Side-chain substitutions in an antibody Fv against TDRD12

The target is the putative ATP-dependent RNA helicase TDRD12 from Bombyx mori, in this sequence: LSKPKICWSQNKNTVKLKILIAGIEDYKLKIEDRAVAFSANHCDVEYGFKLELYGVVDVNKSRHSNKGQYVLVTMTKLMCRNWLALT

The starting Fv, numbered sequentially along each chain, is: VH: QVQLVQSGAEVKKPGASVKVSCKAFGYTFTGHWMHWVRQAPGQGLEWVGTINPNEGYTKYAQKFQGRVTMTRDTSISTAYMELSRLRSDDTAVYYCARWEEDWDFGAFDVWGQGTMVTVSS VL: DIQMTQSPSSVSASVGDRVTIACRASQDIYSSLNWYQQRPGKAPQLLIYASSSLQSGVPSRFSGSGSGTDFTLTINSLQPEDFATYYCQQYNWSPYTFGGGTKLEIK

A model of the two together, with the target as the first chain:
């Protein structure tokens, strides 16, 4: 199971995660209050990961989108403060 | 100065193929995805597809799948679009456009001048 | 695919007028919307990105607004060079799609 390259950014309210796989059409992404899980099959390679997040996110105010060049995950923090790390 | 310069106009018969070039200046060619957008006379903009110039990965709009091929030559910072089995409704201006992006935005910030492809019998 | 609907398809206006152009997405695109201007015989040019941010060099008479599914481009005090066709474009979900265009003509 290949782990895709990821990077992340934040402000006090939001954590953003880029999953750097270009051109996927079908992927599964699950956001839980302290975790995010990703899986996809792309070009006969199985990709996946699960991250245990540093802080708690509001699942109902979190989203994801396929930008074509990557999958963008936007998670709303439950507590409006900077995290010391992603996990 | 960032610039995209395309090859000249083409006149083709139905069933032929056309290959349009797009040469990039003033930026790191492999650092941005290149897209192709066409516009039939008097009509709107239609996305054709995209190429990652670094690794060569492509994605095409479904209506062009099987008829379009996008390639690049990184040594001369040039992207190409080839459209085969041409028909009269492929008559259009074909643009290349650079996709610029950051965490909170993305846009086609630089466009080529366009290449008119006319398909007539 | 996300469908983008522009209205009106054309509008006639005079220099100095205020013009509003609408764009509607078939699903929530948040603020992932761009506006392009295309003058006759020219390539499109980026005007507004991220719904409301002006591209460098774009006059302040242009403004964009909206989020979710409904978006507006406003041109205050039209100038002769503003007579062009305007396209919205979403980038929330690939493939990125354009509206059908709004042609702005001199009255």
């Amino acid at each position: 199971l290949s782990k895709p390259k990821i990077c992340w950014s934040q402000n006090k309210n939001t954590v953003k995660l880029k999953i750097l796989i270009a051109g996927i059409e079908d992927y599964k992404l699950k956001i839980e209050d302290r975790a995010v899980a990703f899986s996809a099959n792309h070009c006969d390679v199985e990709y996946g990961f699960k991250l245990e997040l540093y802080g708690v996110v509001d699942v109902n105010k979190s989203r994801h989108s396929n930008k074509g060049q990557y999958v963008l995950v936007t998670m709303t923090k439950l507590m409006c403060r900077n995290w010391l790390a992603l996990t | 100065q960032v610039q995209l310069v395309q090859s000249g106009a083409e006149v083709k018969k139905p069933g032929a193929s056309v290959k349009v070039s797009c040469k990039a200046f003033g930026y790191t060619f492999t650092g941005h995805w290149m897209h192709w957008v066409r516009q039939a006379p008097g009509q709107g903009l239609e996305w054709v597809g995209t190429i990652n110039p670094n690794e060569g990965y492509t994605k095409y709009a479904q209506k062009f799948q099987g008829r379009v091929t996008m390639t690049r030559d990184t040594s001369i910072s040039t992207a190409y679009m080839e459209l085969s089995r041409l028909r009269s409704d492929d008559t259009a201006v074909y643009y290349c456009a650079r996709w610029e992006e950051d965490w909170d935005f993305g846009a086609f910030d630089v466009w080529g001048q366009g290449t008119m492809v006319t398909v007539s019998s | 695919d996300i469908q983008m609907t522009q209205s009106p398809s054309s509008v006639s206006a005079s220099v100095g007028d205020r013009v509003t152009i609408a764009c509607r997405a078939s699903q929530d695109i948040y603020s992932s919307l761009n506006w392009y201007q295309q003058r006759p015989g020219k390539a499109p040019q980026l005007l507004i990105y991220a719904s409301s941010s002006l591209q460098s060099g774009v006059p302040s008479r242009f403004s964009g607004s909206g989020s979710g599914t409904d978006f507006t481009l406003t041109i205050n005090s039209l100038q002769p060079e503003d007579f062009a066709t305007y396209y919205c474009q979403q980038y929330n979900w690939s493939p990125y799609t354009f509206g059908g265009g709004t042609k702005l003509e001199i009255k």

All structures and binding outcomes here are computed predictions, not measurements.

The first variant carries light-chain N92Q, in CDR-L3. For this substitution, predicted binding to the target is far lower. The original Asn92 makes a backbone hydrogen bond to target Ser65, whereas with glutamine the antibody cannot be placed reliably on the target. The amide is only one methylene longer, and there are no trustworthy contacts to explain so large a drop.

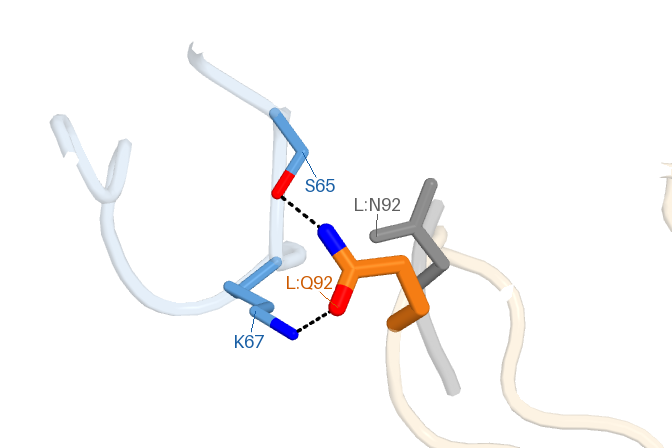
Light-chain N92Q, with the old side chain in gray, the new one in orange, and target Ser65 and Lys67 in blue. Here and below, any dashes link polar atoms that lie close in one sampled model; a bond that most other predictions lack is treated as absent in the text.

Assuming the binder acquires light-chain N92K, the complex is expected to be far less stable than the starting one. Again no dependable binding mode emerges. Target Arg63 and Lys67 flank Ser65, so an added positive charge may be repelled, though charge cannot account for the glutamine result.

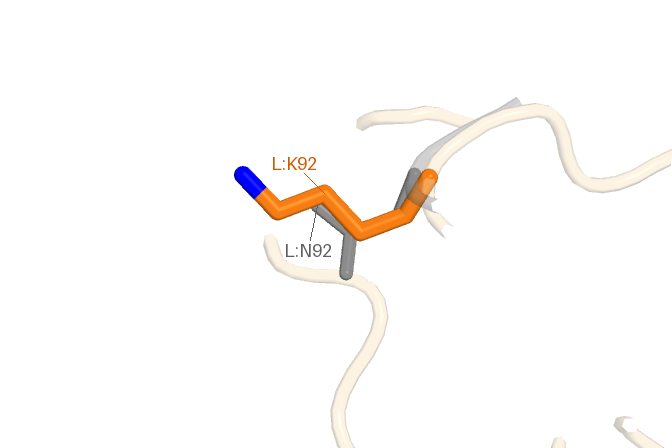
Light-chain N92K, with the old binder superimposed on the new pose and no target residue near enough to draw.

The likely effect of light-chain N92E is that predicted binding gets stronger. Glu92 keeps the backbone hydrogen bond to target Ser65, adds another to Lys67, and forms salt bridges with Arg63 and Lys67. Glutamine has nearly the same shape and fares badly, which points to the negative charge as the useful feature. This variant becomes the incumbent, the design on which further substitutions are made.

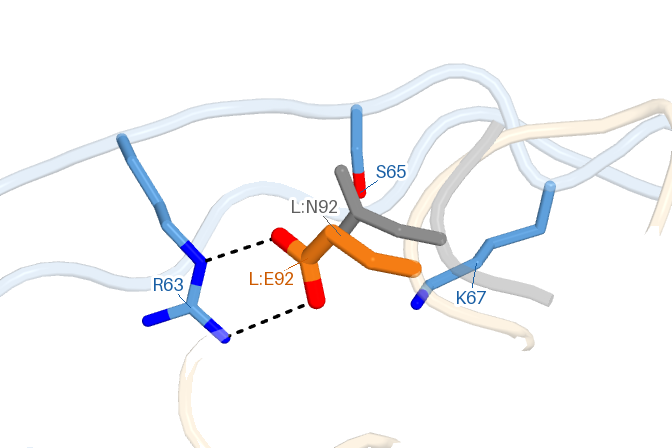
Light-chain N92E beside target Arg63, Ser65 and Lys67.

Modelled binding with light-chain Y30N, in CDR-L1, worsens. Tyr30 lies against target Arg63, and so does asparagine, but a small amide probably offers the flat guanidinium group less than an aromatic ring does. Light-chain Glu92 also loses its backbone hydrogen bond to target Lys67. New polar contacts, including a salt bridge from light-chain Asp28 to target Arg63, do not make up the difference.

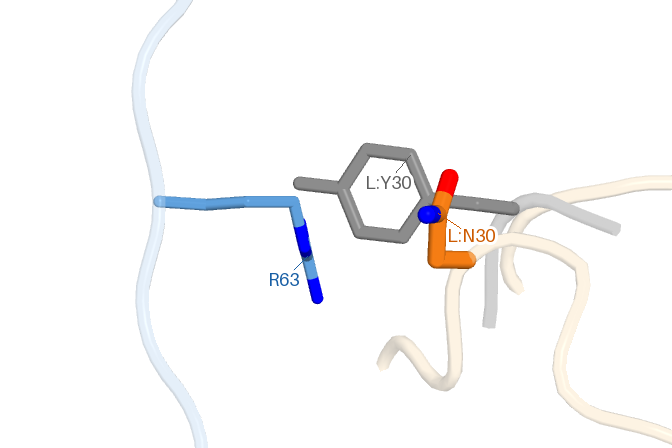
Light-chain Y30N next to target Arg63.

For light-chain Y30A, predicted binding is lower than the incumbent's. Alanine only grazes target Arg63, the backbone bond from light-chain Glu92 to target Lys67 again disappears, and light-chain Trp93 comes away from target Asn66. Together, the two smaller residues suggest that a large ring at position 30 both covers the arginine and steadies the neighbouring CDR-L3.

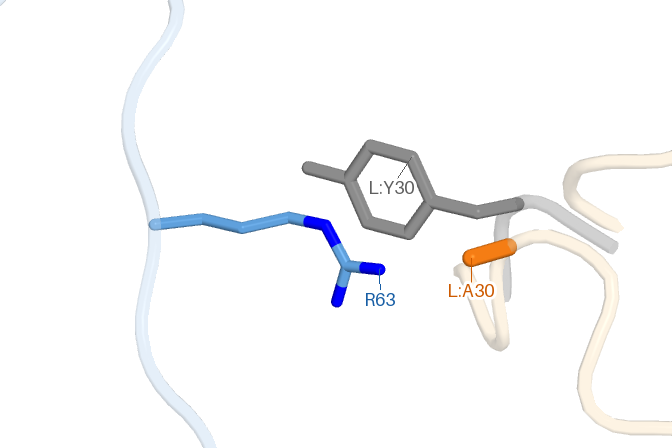
Light-chain Y30A next to target Arg63.

Assuming the binder acquires light-chain W93T, in CDR-L3, the complex is predicted to be about as stable as before. Tryptophan rests against target Ser65 and Asn66, while threonine hardly reaches them. The indole's contact with these small polar residues therefore seems to be worth little. With no clear gain, the incumbent keeps Trp93.

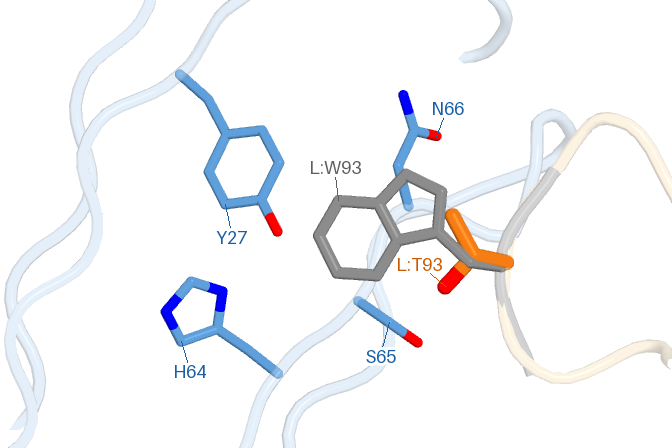
Light-chain W93T with target Tyr27, His64, Ser65 and Asn66.

The expected effect of heavy-chain T50W, in CDR-H2, is that binding gets stronger. Threonine has no lasting contact with the target, but tryptophan reaches Ala22, Gly23 and Gly68 in its loops. These residues have little or no side chain, so a broad ring can plausibly lie close against them. Although heavy-chain Tyr57 gives up its contact with target Gly23, the trade is favorable, and Trp50 joins light-chain Glu92 in the incumbent.

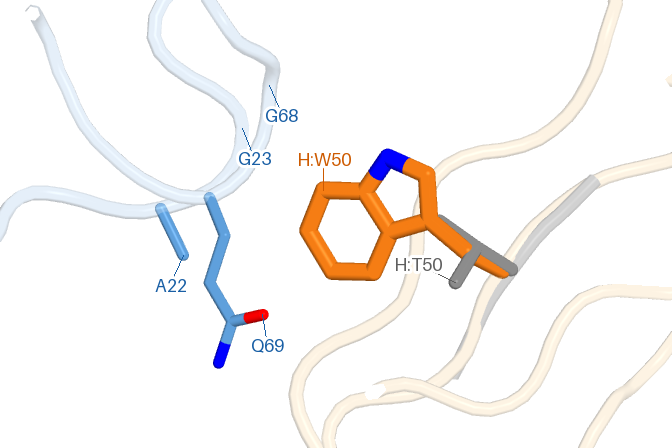
Heavy-chain T50W with target Ala22, Gly23, Gly68 and Gln69.

Computed binding with light-chain S32F, in CDR-L1, worsens sharply. Serine just brushes target Lys67, and phenylalanine, for all its bulk, makes only glancing contact with Arg63 and Lys67. Meanwhile the heavy chain loses the Trp50 contact with target Ala22, the Glu101 salt bridge to target Lys18 and the Trp103 backbone hydrogen bond to target Lys16. The ring may be shifting the whole fit without finding a good seat itself.

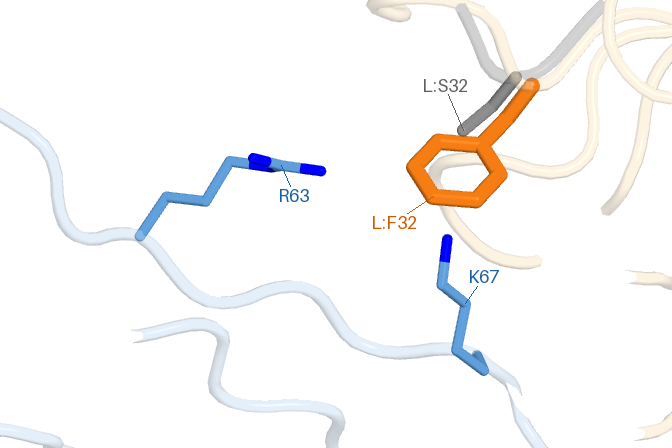
Light-chain S32F near target Arg63 and Lys67.

For light-chain S32W, predicted binding is lower. In place of serine's faint contact with target Lys67, the indole settles against target Leu72, and heavy-chain Glu101 loses its salt bridge to target Lys18. Finding a hydrophobic partner may be why tryptophan costs less than phenylalanine, but the incumbent stands.

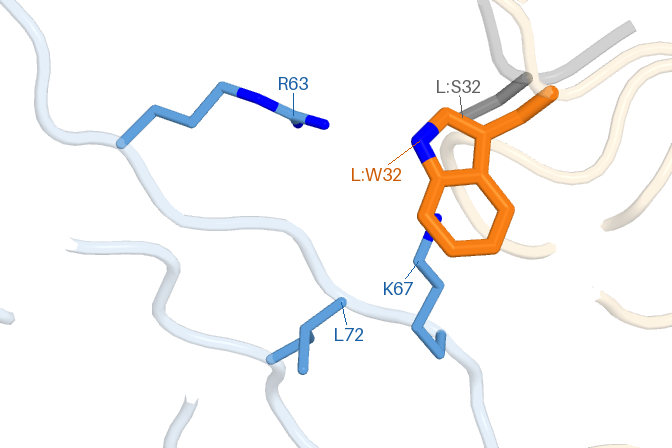
Light-chain S32W with target Arg63, Lys67 and Leu72.

Assuming the binder acquires light-chain Y91W, in CDR-L3, the modelled complex is about as stable as the incumbent's. Either residue makes a backbone hydrogen bond to target Lys67. Tryptophan also leans against that lysine, while heavy-chain Trp103 loses touch with target Leu17. The changes may simply cancel, and Tyr91 stays.

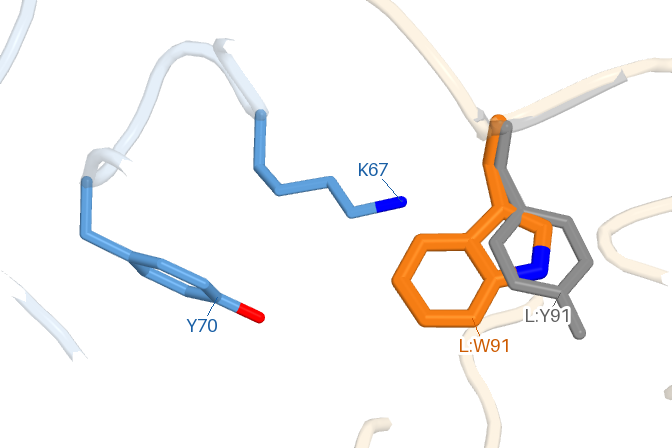
Light-chain Y91W beside target Lys67 and Tyr70.

The predicted effect of light-chain S32Y is that binding gets stronger. Tyrosine lies properly against target Lys67, which serine only skims. Heavy-chain Trp103 exchanges its backbone hydrogen bond to target Lys16 for bonds to Lys18 and Tyr70, and leaves Leu17. The salt bridge from heavy-chain Glu101 to target Lys18 goes, as it does with the other aromatics, so that loss alone cannot explain their poor showing. Tyrosine differs from phenylalanine only by a hydroxyl, which may suit these charged surroundings and help seat the ring, although no hydrogen bond from it to the target appears. Tyr32 enters the incumbent.

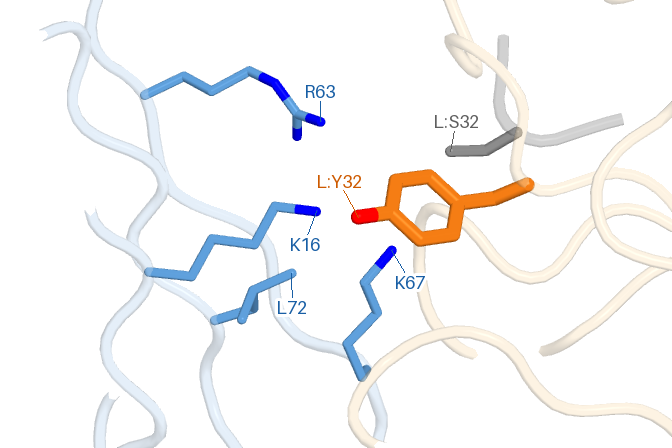
Light-chain S32Y with target Lys16, Arg63, Lys67 and Leu72.

Predicted binding with light-chain Y30W holds. In the incumbent, Tyr30 both contacts target Arg63 and hydrogen-bonds to it. Tryptophan keeps the contact without the bond, light-chain Glu92 loses its salt bridge to that arginine, and heavy-chain Asp104 picks up target Leu72. Set beside asparagine and alanine, this suggests that aromatic surface is the main requirement here. Tyr30 is retained.

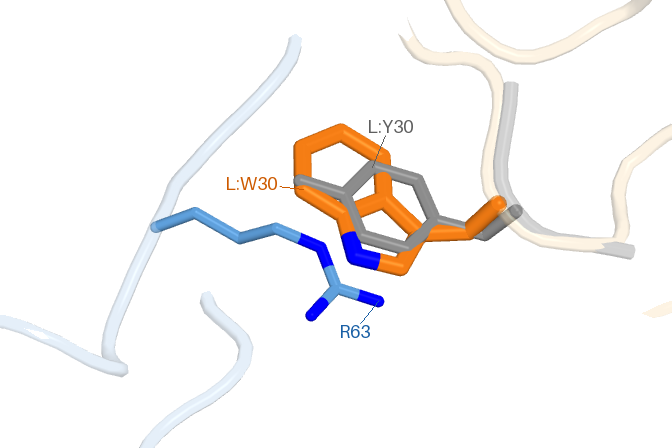
Light-chain Y30W next to target Arg63.

For light-chain Y91D, computed binding is steady. The backbone hydrogen bond to target Lys67 survives, as it does with tryptophan, which may be why such different side chains are tolerated. Light-chain Tyr32 loses its packing against that lysine and light-chain Glu92 its backbone bond to it, while gains elsewhere include the restored salt bridge from heavy-chain Glu101 to target Lys18. The new carboxylate forms no salt bridge with the target, and the incumbent is unchanged.

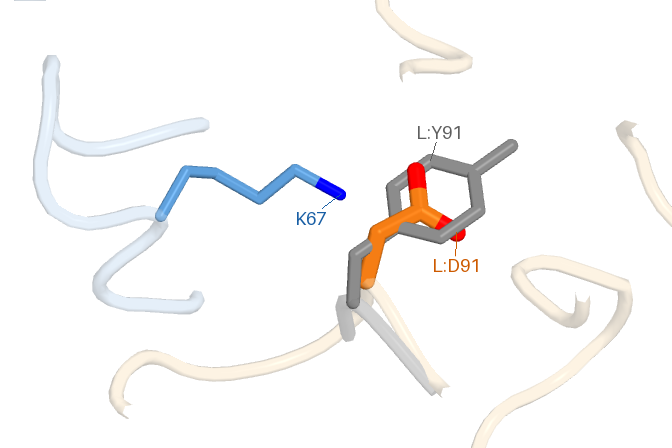
Light-chain Y91D beside target Lys67.

Assuming the binder acquires heavy-chain W50F, the complex is expected to be less stable. Tryptophan covers target Ala22 and Gly23, whereas the smaller ring sits against Gly68 and Gln69. Neighbouring heavy-chain residues take over the vacated surface, but heavy-chain Lys59 loses its salt bridge to target Glu25, and light-chain Tyr96 no longer presses against target Lys67. The indole's extra reach seems to matter, so Trp50 stays.

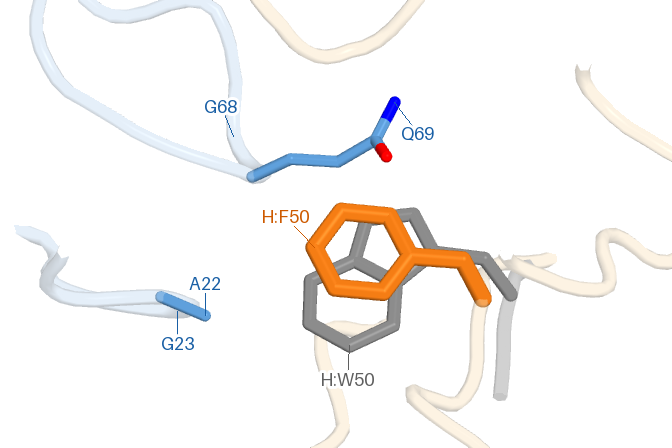
Heavy-chain W50F with target Ala22, Gly23, Gly68 and Gln69.

The best design overall combines heavy-chain T50W with light-chain S32Y and N92E. It is predicted to bind far better than the starting Fv, with a confidently modelled interface.

Its sequence is: VH: QVQLVQSGAEVKKPGASVKVSCKAFGYTFTGHWMHWVRQAPGQGLEWVGWINPNEGYTKYAQKFQGRVTMTRDTSISTAYMELSRLRSDDTAVYYCARWEEDWDFGAFDVWGQGTMVTVSS VL: DIQMTQSPSSVSASVGDRVTIACRASQDIYSYLNWYQQRPGKAPQLLIYASSSLQSGVPSRFSGSGSGTDFTLTINSLQPEDFATYYCQQYEWSPYTFGGGTKLEIK

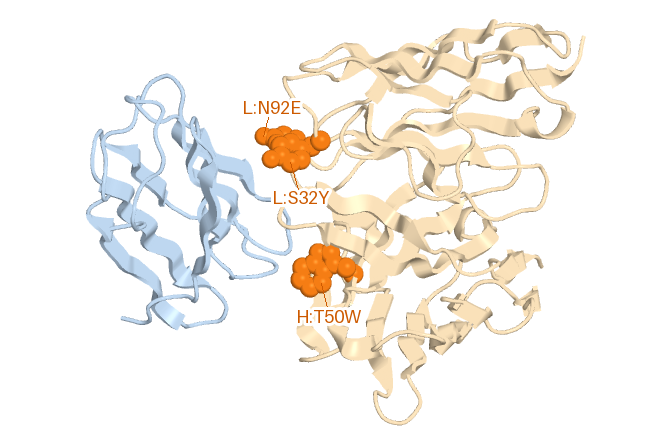
The whole final complex, with the target in pale blue, the binder in pale orange and the side chains that differ from the start as orange spheres.

Against this target, the predictions favor a binder that meets Arg63 and Lys67 with a well-placed acid and aromatic rings. On the light chain, that means glutamate at 92, tyrosine or tryptophan at 30, and tyrosine in particular at 32. Light-chain positions 91 and 93 look more forgiving. On the heavy chain, they favor tryptophan at 50 to cover target Ala22 and Gly23.

The rest of the modelled interface is not tested by substitution. Heavy-chain Trp103 lies across the target strands at Cys7, Trp8, Ser9, Lys16 and Lys18, and heavy-chain Trp33 meets target Ala22 and Gln69. Heavy-chain Lys59 and Asp104 pair with target Glu25 and Lys16 respectively, and heavy-chain Glu101 hydrogen-bonds to target Tyr70. Light-chain Ser94 and Tyr96 bond to the target backbone at Asn66 and Lys67.

The predictions argue against glutamine or lysine at light-chain 92, small residues at light-chain 30, phenylalanine or tryptophan at light-chain 32, and shrinking heavy-chain Trp50 to phenylalanine. Similar-looking residues are often not interchangeable on this surface.